A phenylalanine sat on a strand of our target, a ubiquitin-like domain-containing protein, offering a hydrophobic ring in a site that also held charged and polar side chains. Against that surface we had an antibody Fv.

The target sequence was: MAEVYVVRVTVGNNVQKETKDVPSTETLRTTLENANIDYTRGITTLDGSSLKAGDMDKTYAELGITGRTFLLNVVKADNA

The starting antibody was: VH: EVQLVESGGNLVQPGGSLRLSCEVSGFTFSGSIMSWVRQAPGQGLEWLSIIQFIGSTNYAESVKDRFTISRPDSKNTLYLQMNSLRAEDTGTYFCARNSIEDNIFPDVWGQGTTVTVSS VL: DIQMTQSPSSLSASVGDRVTITCQASQDVLFFVNWYQQKPGKAPKLLIYGAKTLHTGVSSKFSGSGSGTHFTLTISSLQPEDIATYYCQQGLLQPFSFGGGTKVEIK

Computed backbone of the complex, before any changes:
Amino acid sequence: MAEVYVVRVTVGNNVQKETKDVPSTETLRTTLENANIDYTRGITTLDGSSLKAGDMDKTYAELGITGRTFLLNVVKADNA
Amino acid sequence: EVQLVESGGNLVQPGGSLRLSCEVSGFTFSGSIMSWVRQAPGQGLEWLSIIQFIGSTNYAESVKDRFTISRPDSKNTLYLQMNSLRAEDTGTYFCARNSIEDNIFPDVWGQGTTVTVSS
Amino acid sequence: DIQMTQSPSSLSASVGDRVTITCQASQDVLFFVNWYQQKPGKAPKLLIYGAKTLHTGVSSKFSGSGSGTHFTLTISSLQPEDIATYYCQQGLLQPFSFGGGTKVEIK
Repeated sequence: MAEVYVVRVTVGNNVQKETKDVPSTETLRTTLENANIDYTRGITTLDGSSLKAGDMDKTYAELGITGRTFLLNVVKADNA
Repeated sequence: EVQLVESGGNLVQPGGSLRLSCEVSGFTFSGSIMSWVRQAPGQGLEWLSIIQFIGSTNYAESVKDRFTISRPDSKNTLYLQMNSLRAEDTGTYFCARNSIEDNIFPDVWGQGTTVTVSS
Repeated sequence: DIQMTQSPSSLSASVGDRVTITCQASQDVLFFVNWYQQKPGKAPKLLIYGAKTLHTGVSSKFSGSGSGTHFTLTISSLQPEDIATYYCQQGLLQPFSFGGGTKVEIK
């Protein structure tokens, strides 16, 4: 297996966000849960793309993420 | 020094095909996120496509299913294959490297290559 | 898709004027707005990312503000070298759409 490395992730939603260093072996779901982000509402994106089926349970290493990434739950837009 | 050099722009008839190339240097291409952005004459910028380092791709709806972004690992070259070209595809095509410092955004741009779709 | 509405579409100002350009997003984009300068015949150049952060090497005459859906770019003292078209771009959701541009000229 490849070596474990550190990923700097900004995890959050419209209300709260934090930037934290996580091991490349952490899953996206674990990152969201540890940040107390309710991902059952809206859509969850990784670097601006909606997650594919099953990606929530993949690690950063399995997804090929090697550095800085953005894991955001995006809620519906207002009437701007 | 980071450099992006586009090529392959040409005059082509509607319905035709063209492949654009973007030669990169001065950074590690295999670990990068790359984009294509176009600009019709006298008009604004239009985001077209992105390819991430593991090959994940996305496209603007206007070009989806007609254009294909690719990055063969061995060549330090980004490609845009354009099929079923239309007059509205006329413009200057820029490749761009994306920074991931704050979010994903073009931080280095090539000089552009011009595509004209005309009968 | 997120639409970015930029205003004005063009403006004319005197040397030394303070210029403000605005950008409105069709939905909340948090702070993920970038600003670019494009001079005639040239590629766009990044000025500001993350709504407020000045890109390395960019003059401090440029500043950005805003969050959510309303964003501004300010040029503190307009000079001839600032004649360009300016674009905002949202970086929250693909496609990472651009605003329509603001052409800045000197009268």

Every structure and binding effect here was predicted by computer, and none was measured in a laboratory. Numbering runs sequentially along each chain. Antibody residues are labelled heavy-chain or light-chain, and unlabelled residues belong to the target.

At the start, the light chain reached Asn14, Thr45, Asp47, Gly48, Leu72 and Val74, while the heavy chain met Asp47, Gly64, Ile65 and Arg68. Each variant was built on the best design so far, which I call the reference.

Taken together, light-chain Q27H + L92D appeared to disfavor predicted binding. Light-chain Gln27 had made no lasting contact, but light-chain Leu92, in CDR-L3, had rested against Val74. The variant could not be placed reliably on the target, so I could only suspect that a charge suited that hydrophobic neighbor poorly.

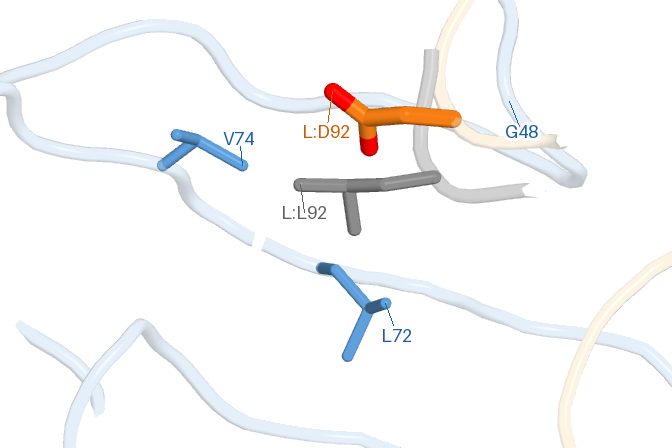
Light-chain L92D beside Gly48, Leu72 and Val74, with the old side chain gray, the new one orange and the target's residues blue. These views use one predicted model apiece and draw its polar contacts as dashes; the text follows the consensus of the predictions, so the two can differ.

The heavy-chain E101G + light-chain L30T variant was set against the reference, and its computed binding was inferior. Heavy-chain Glu101 had grazed Arg68 and Phe70, and light-chain Leu30, in CDR-L1, had leaned on Asn14. Both side chains shrank, but no trustworthy complex emerged to show which mattered.

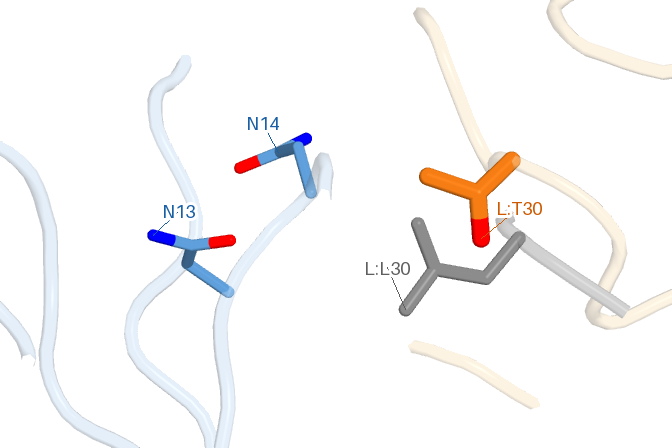
Light-chain L30T near Asn13 and Asn14.

Modelled binding under heavy-chain I100D + light-chain L93T was impaired. Heavy-chain Ile100, in CDR-H3, had lain against Arg68, and light-chain Leu93 against Thr45. An aspartate might have paired with the arginine, but the binding arrangement was too uncertain to tell.

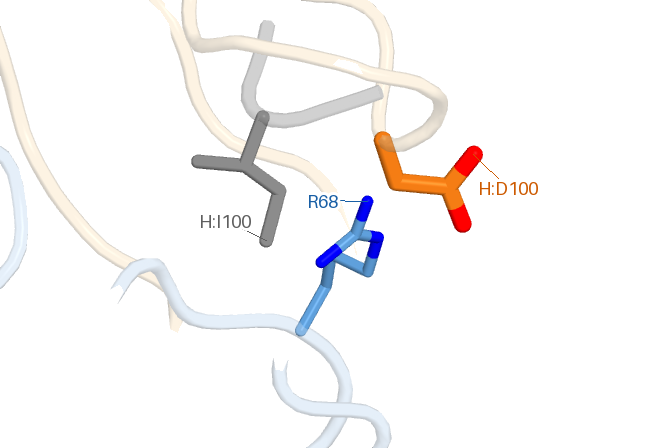
Heavy-chain I100D near Arg68.

Predicted affinity for the light-chain L93W variant went down. Here the leucine against Thr45 was the only residue changed. The bulky indole may not have fitted, although the model again failed to settle on a placement.

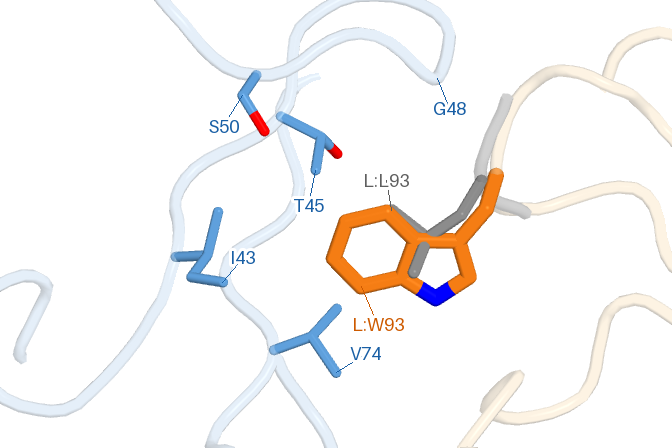
Light-chain L93W among Ile43, Thr45, Gly48, Ser50 and Val74.

As a pair, heavy-chain N103G + light-chain L30I appeared to favor binding in the model, and this became the reference. Heavy-chain position 103 brushed Phe70 both before and after. The light-chain isoleucine, branched closer to the backbone than leucine, kept Asn14 and also reached Lys17. That wider contact plausibly helped, though the glycine may have contributed too.

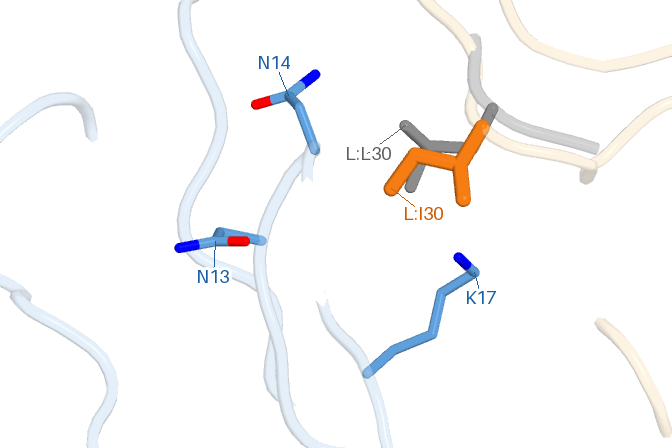
Light-chain L30I beside Asn13, Asn14 and Lys17.

Compared with that new reference, the heavy-chain I100T + D102E variant had far superior predicted binding, and both replacements were carried forward. The smaller, more polar threonine only skimmed Arg68 and Phe70, where isoleucine had pressed against Arg68. The glutamate touched both as lightly as the aspartate had. These contacts did not explain so large a gain.

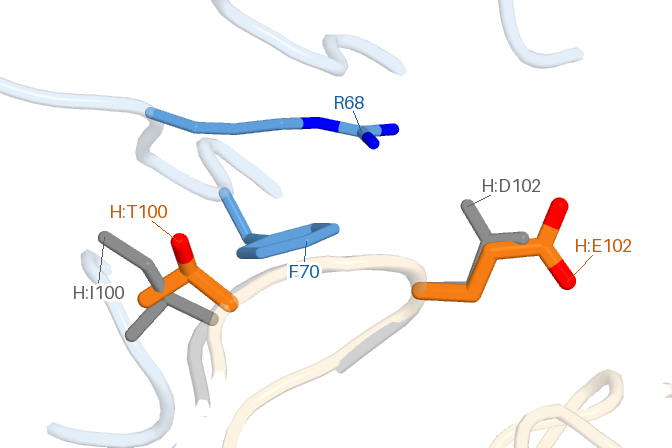
Heavy-chain I100T + D102E near Arg68 and Phe70.

Computed binding under heavy-chain Q52K + light-chain V33L was weakened. In CDR-H2, the glutamine's hydrogen bond to Asp47 became a salt bridge from lysine, while light-chain position 33 stayed out of steady contact. The charge pair may not have repaid the cost of shedding water, or the leucine may have disturbed its own loop.

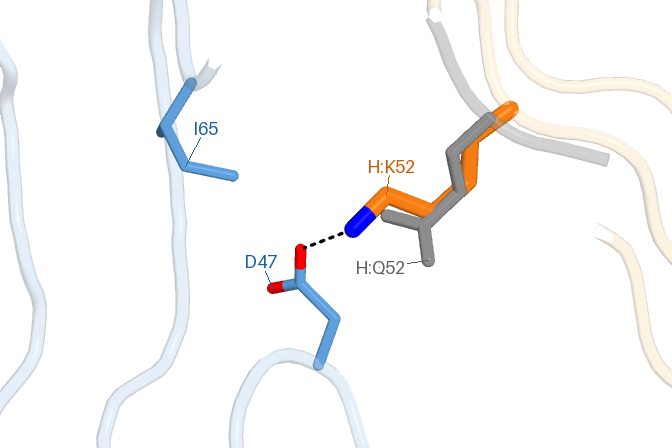
Heavy-chain Q52K near Asp47 and Ile65.

Predicted affinity for heavy-chain Q52K + light-chain Q94E fell sharply. This time the lysine hydrogen-bonded to Ser49 and the Asp47 backbone. At light-chain position 94, in CDR-L3, glutamate kept Gly48 and bonded to Ser49, but lost glutamine's hydrogen bond to the Asp47 backbone. Elsewhere, Val74 traded light-chain Leu93 for light-chain Ile30, and heavy-chain Ile104 left Phe70, suggesting a wider shift.

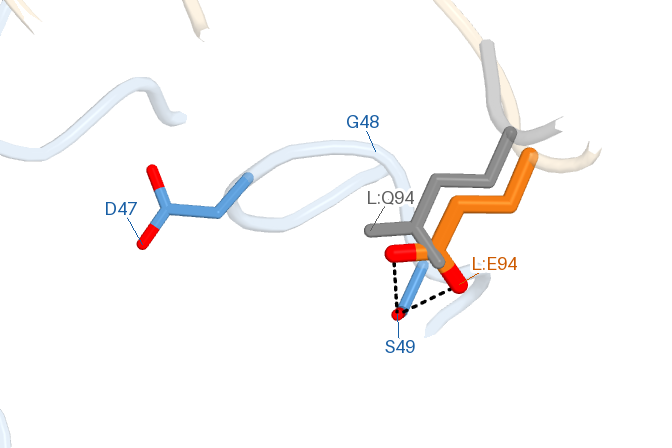
Light-chain Q94E beside Asp47, Gly48 and Ser49.

Together, heavy-chain G103S + light-chain I30G appeared to strongly disfavor predicted binding. The serine brushed Phe70 as before, but the new glycine lost Lys17 and scarcely reached Asn14. Light-chain Phe32 exchanged Phe70 for Lys17, heavy-chain Thr100 settled against Phe70, and heavy-chain Glu102 formed a salt bridge with Lys17. The new contacts perhaps could not make up for the missing isoleucine.

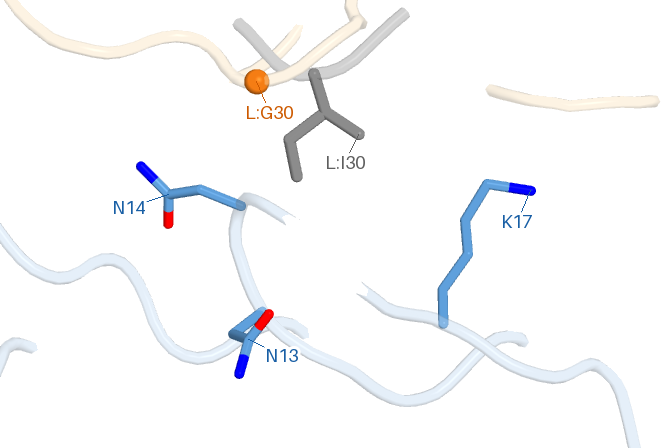
Light-chain I30G near Asn13, Asn14 and Lys17.

Set against the reference, heavy-chain G103L + I104Q was far inferior in modelled binding. The leucine found no steady partner. Heavy-chain Ile104 had spanned Asp47 and Phe70, whereas glutamine retained only Phe70. Either the lost contact or the loss of glycine's backbone freedom could have been responsible.

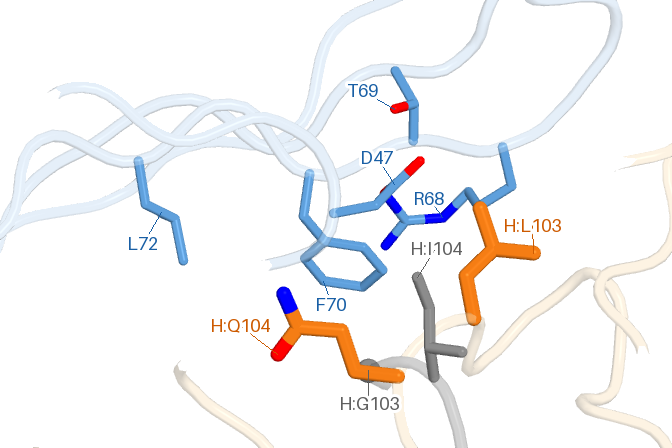
Heavy-chain G103L + I104Q near Asp47, Arg68, Phe70 and Leu72.

Predicted binding under light-chain Q94E alone was impaired. Glutamate again held Gly48 and Ser49 but dropped the bond to the Asp47 backbone. An amide can donate a hydrogen bond and a carboxylate cannot, and the new charge also sat near an aspartate, so both effects were plausible causes. Heavy-chain Ile54 gained Leu63, but heavy-chain Gln52 lost Asp47, heavy-chain Ile104 lost Phe70 and light-chain Leu93 lost Thr45.

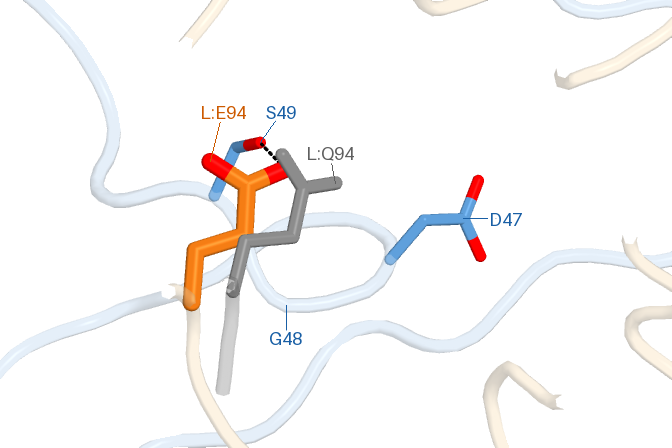
Light-chain Q94E with Asp47, Gly48 and Ser49.

Expected affinity for the heavy-chain T100I + light-chain I30L variant went down. Both positions returned to their starting residues, restoring the closer contact with Arg68 and giving up the one with Lys17. At least one of the earlier replacements therefore seemed useful, though this pairing could not say which.

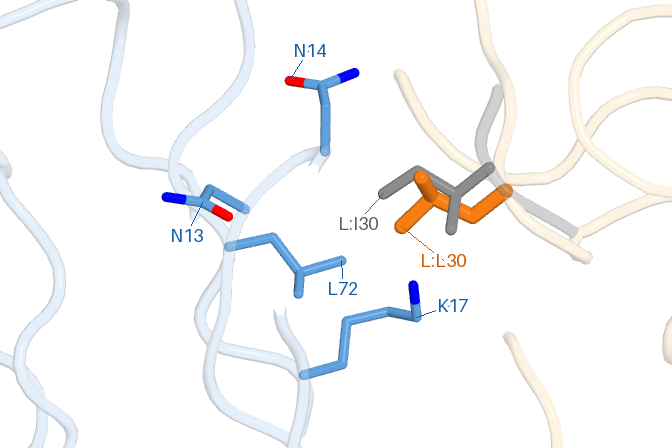
Light-chain I30L near Asn13, Asn14, Lys17 and Leu72.

In combination, light-chain F31M + Q94D appeared to weigh heavily against computed binding. Methionine lay against Lys17 as phenylalanine had. The short aspartate kept only its backbone hydrogen bond with Gly48, losing both the snug fit there and the bond to Asp47. Light-chain Leu93 left Thr45, while the heavy chain gained contacts with Asp47, Leu63 and Arg68. Once more, an acid seemed ill suited to this target loop.

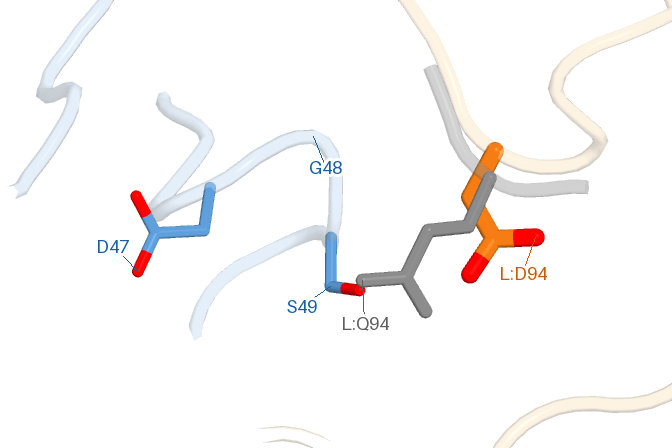
Light-chain Q94D beside Asp47, Gly48 and Ser49.

The heavy-chain T100R + I104R variant was compared with the reference, and its predicted binding was much poorer. Heavy-chain Arg100 merely grazed Thr66 and Arg68. Heavy-chain Arg104 made a salt bridge with Asp47 and bonded to the Arg68 backbone, but gave up Phe70, and heavy-chain Gln52 lost Asp47. Long cations beside the target's own arginine may have cost more than they earned.

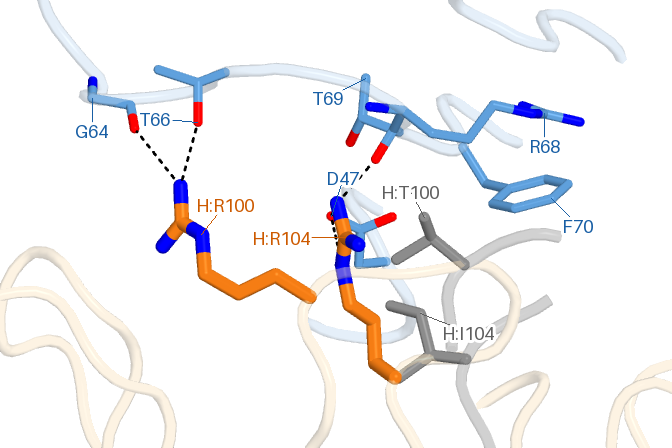
Heavy-chain T100R + I104R near Asp47, Thr66, Arg68 and Phe70.

Modelled binding under heavy-chain I104Y + light-chain F31W was severely impaired. Larger aromatics replaced the isoleucine against Asp47 and Phe70 and the phenylalanine against Lys17. Crowding was possible, but there was no dependable structure to check.

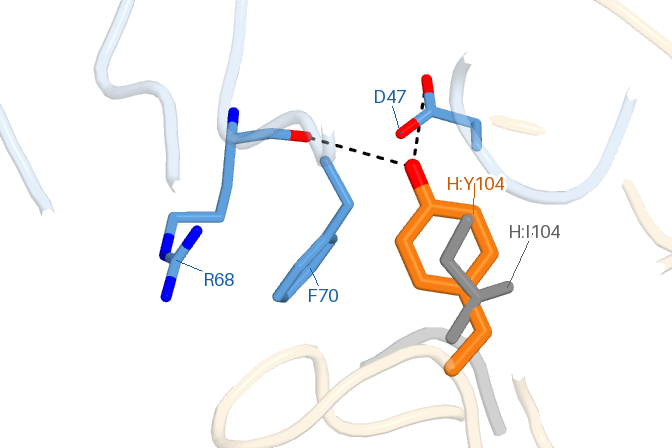
Heavy-chain I104Y near Asp47, Arg68 and Phe70.

Predicted affinity for the heavy-chain I33F variant stayed about the same. In CDR-H1, phenylalanine reached Asp47 where isoleucine had made no lasting contact. A ring against an acidic residue apparently added little, and the reference stood.

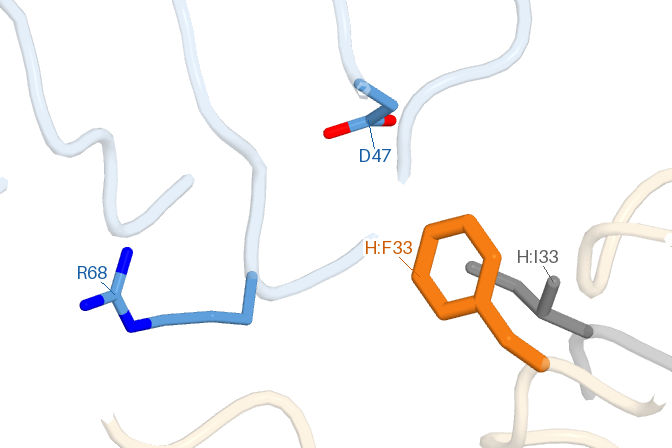
Heavy-chain I33F near Asp47 and Arg68.

Taken jointly, heavy-chain F53I + G103R appeared to greatly disfavor predicted binding. The phenylalanine had skimmed Gly64 and Thr66, and isoleucine skimmed only Thr66. The arginine lay against Phe70, but heavy-chain Ile104 lost that ring, heavy-chain Gln52 lost Asp47, and heavy-chain Glu101 lost its backbone hydrogen bond to Arg68. The arginine may have displaced its neighbors.

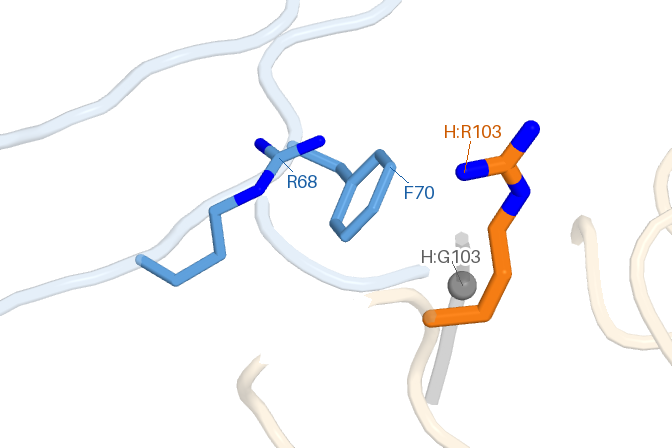
Heavy-chain G103R near Arg68 and Phe70.

The light-chain F31D variant was set against the reference, and its computed binding was superior, so it was kept. Phenylalanine had simply rested against Lys17, whereas aspartate formed a salt bridge with it, and light-chain Phe32 now touched that lysine too. With only one replacement made, charge pairing was the natural inference.

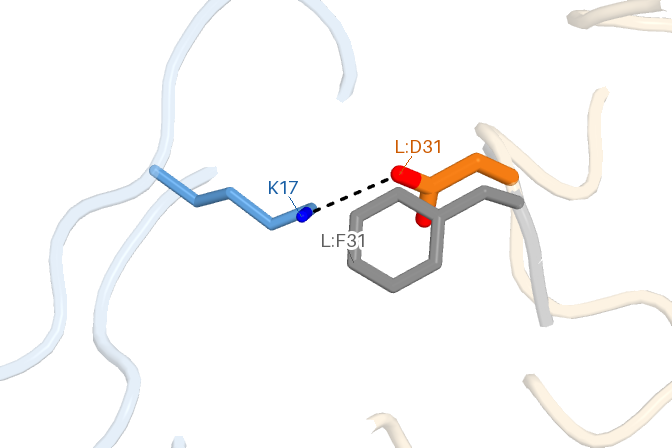
Light-chain F31D beside Lys17.

That design was the best overall, carrying heavy-chain I100T + D102E + N103G and light-chain L30I + F31D. Its predicted binding far exceeded that of the start, and its interface was modelled with confidence.

Its sequence was: VH: EVQLVESGGNLVQPGGSLRLSCEVSGFTFSGSIMSWVRQAPGQGLEWLSIIQFIGSTNYAESVKDRFTISRPDSKNTLYLQMNSLRAEDTGTYFCARNSTEEGIFPDVWGQGTTVTVSS VL: DIQMTQSPSSLSASVGDRVTITCQASQDVIDFVNWYQQKPGKAPKLLIYGAKTLHTGVSSKFSGSGSGTHFTLTISSLQPEDIATYYCQQGLLQPFSFGGGTKVEIK

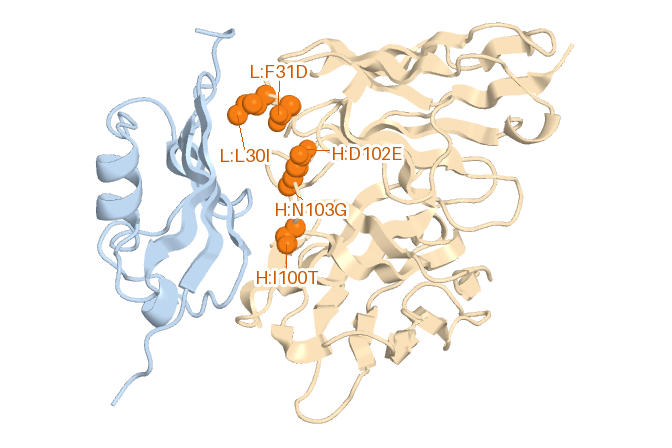
The whole final complex, with the target pale blue, the antibody pale orange and side chains that differ from the start as orange spheres.

So what did this target want? The predictions favored an acid facing Lys17, supplied by light-chain Asp31, with light-chain Asp28 and Ile30 against Asn14. Around Asp47, Gly48 and Ser49 they favored neutral hydrogen-bonding amides, heavy-chain Gln52 and light-chain Gln94. Hydrophobic side chains carried much of the rest: light-chain Phe32 over Phe70 and Leu72, light-chain Leu92 on Val74, light-chain Leu93 on Thr45, and heavy-chain Ile104 between Asp47 and Phe70. Near Arg68 and Phe70, they favored a CDR-H3 with small residues at heavy-chain positions 100 and 103 and glutamate at 102, although those replacements were only tested in pairs.

The predictions argued against an acid at light-chain position 94 and tryptophan at light-chain position 93. Less conclusively, since other replacements came along, they also discouraged stripping the side chain from light-chain position 30, enlarging heavy-chain positions 103 and 104, and chasing Asp47 with lysine or arginine.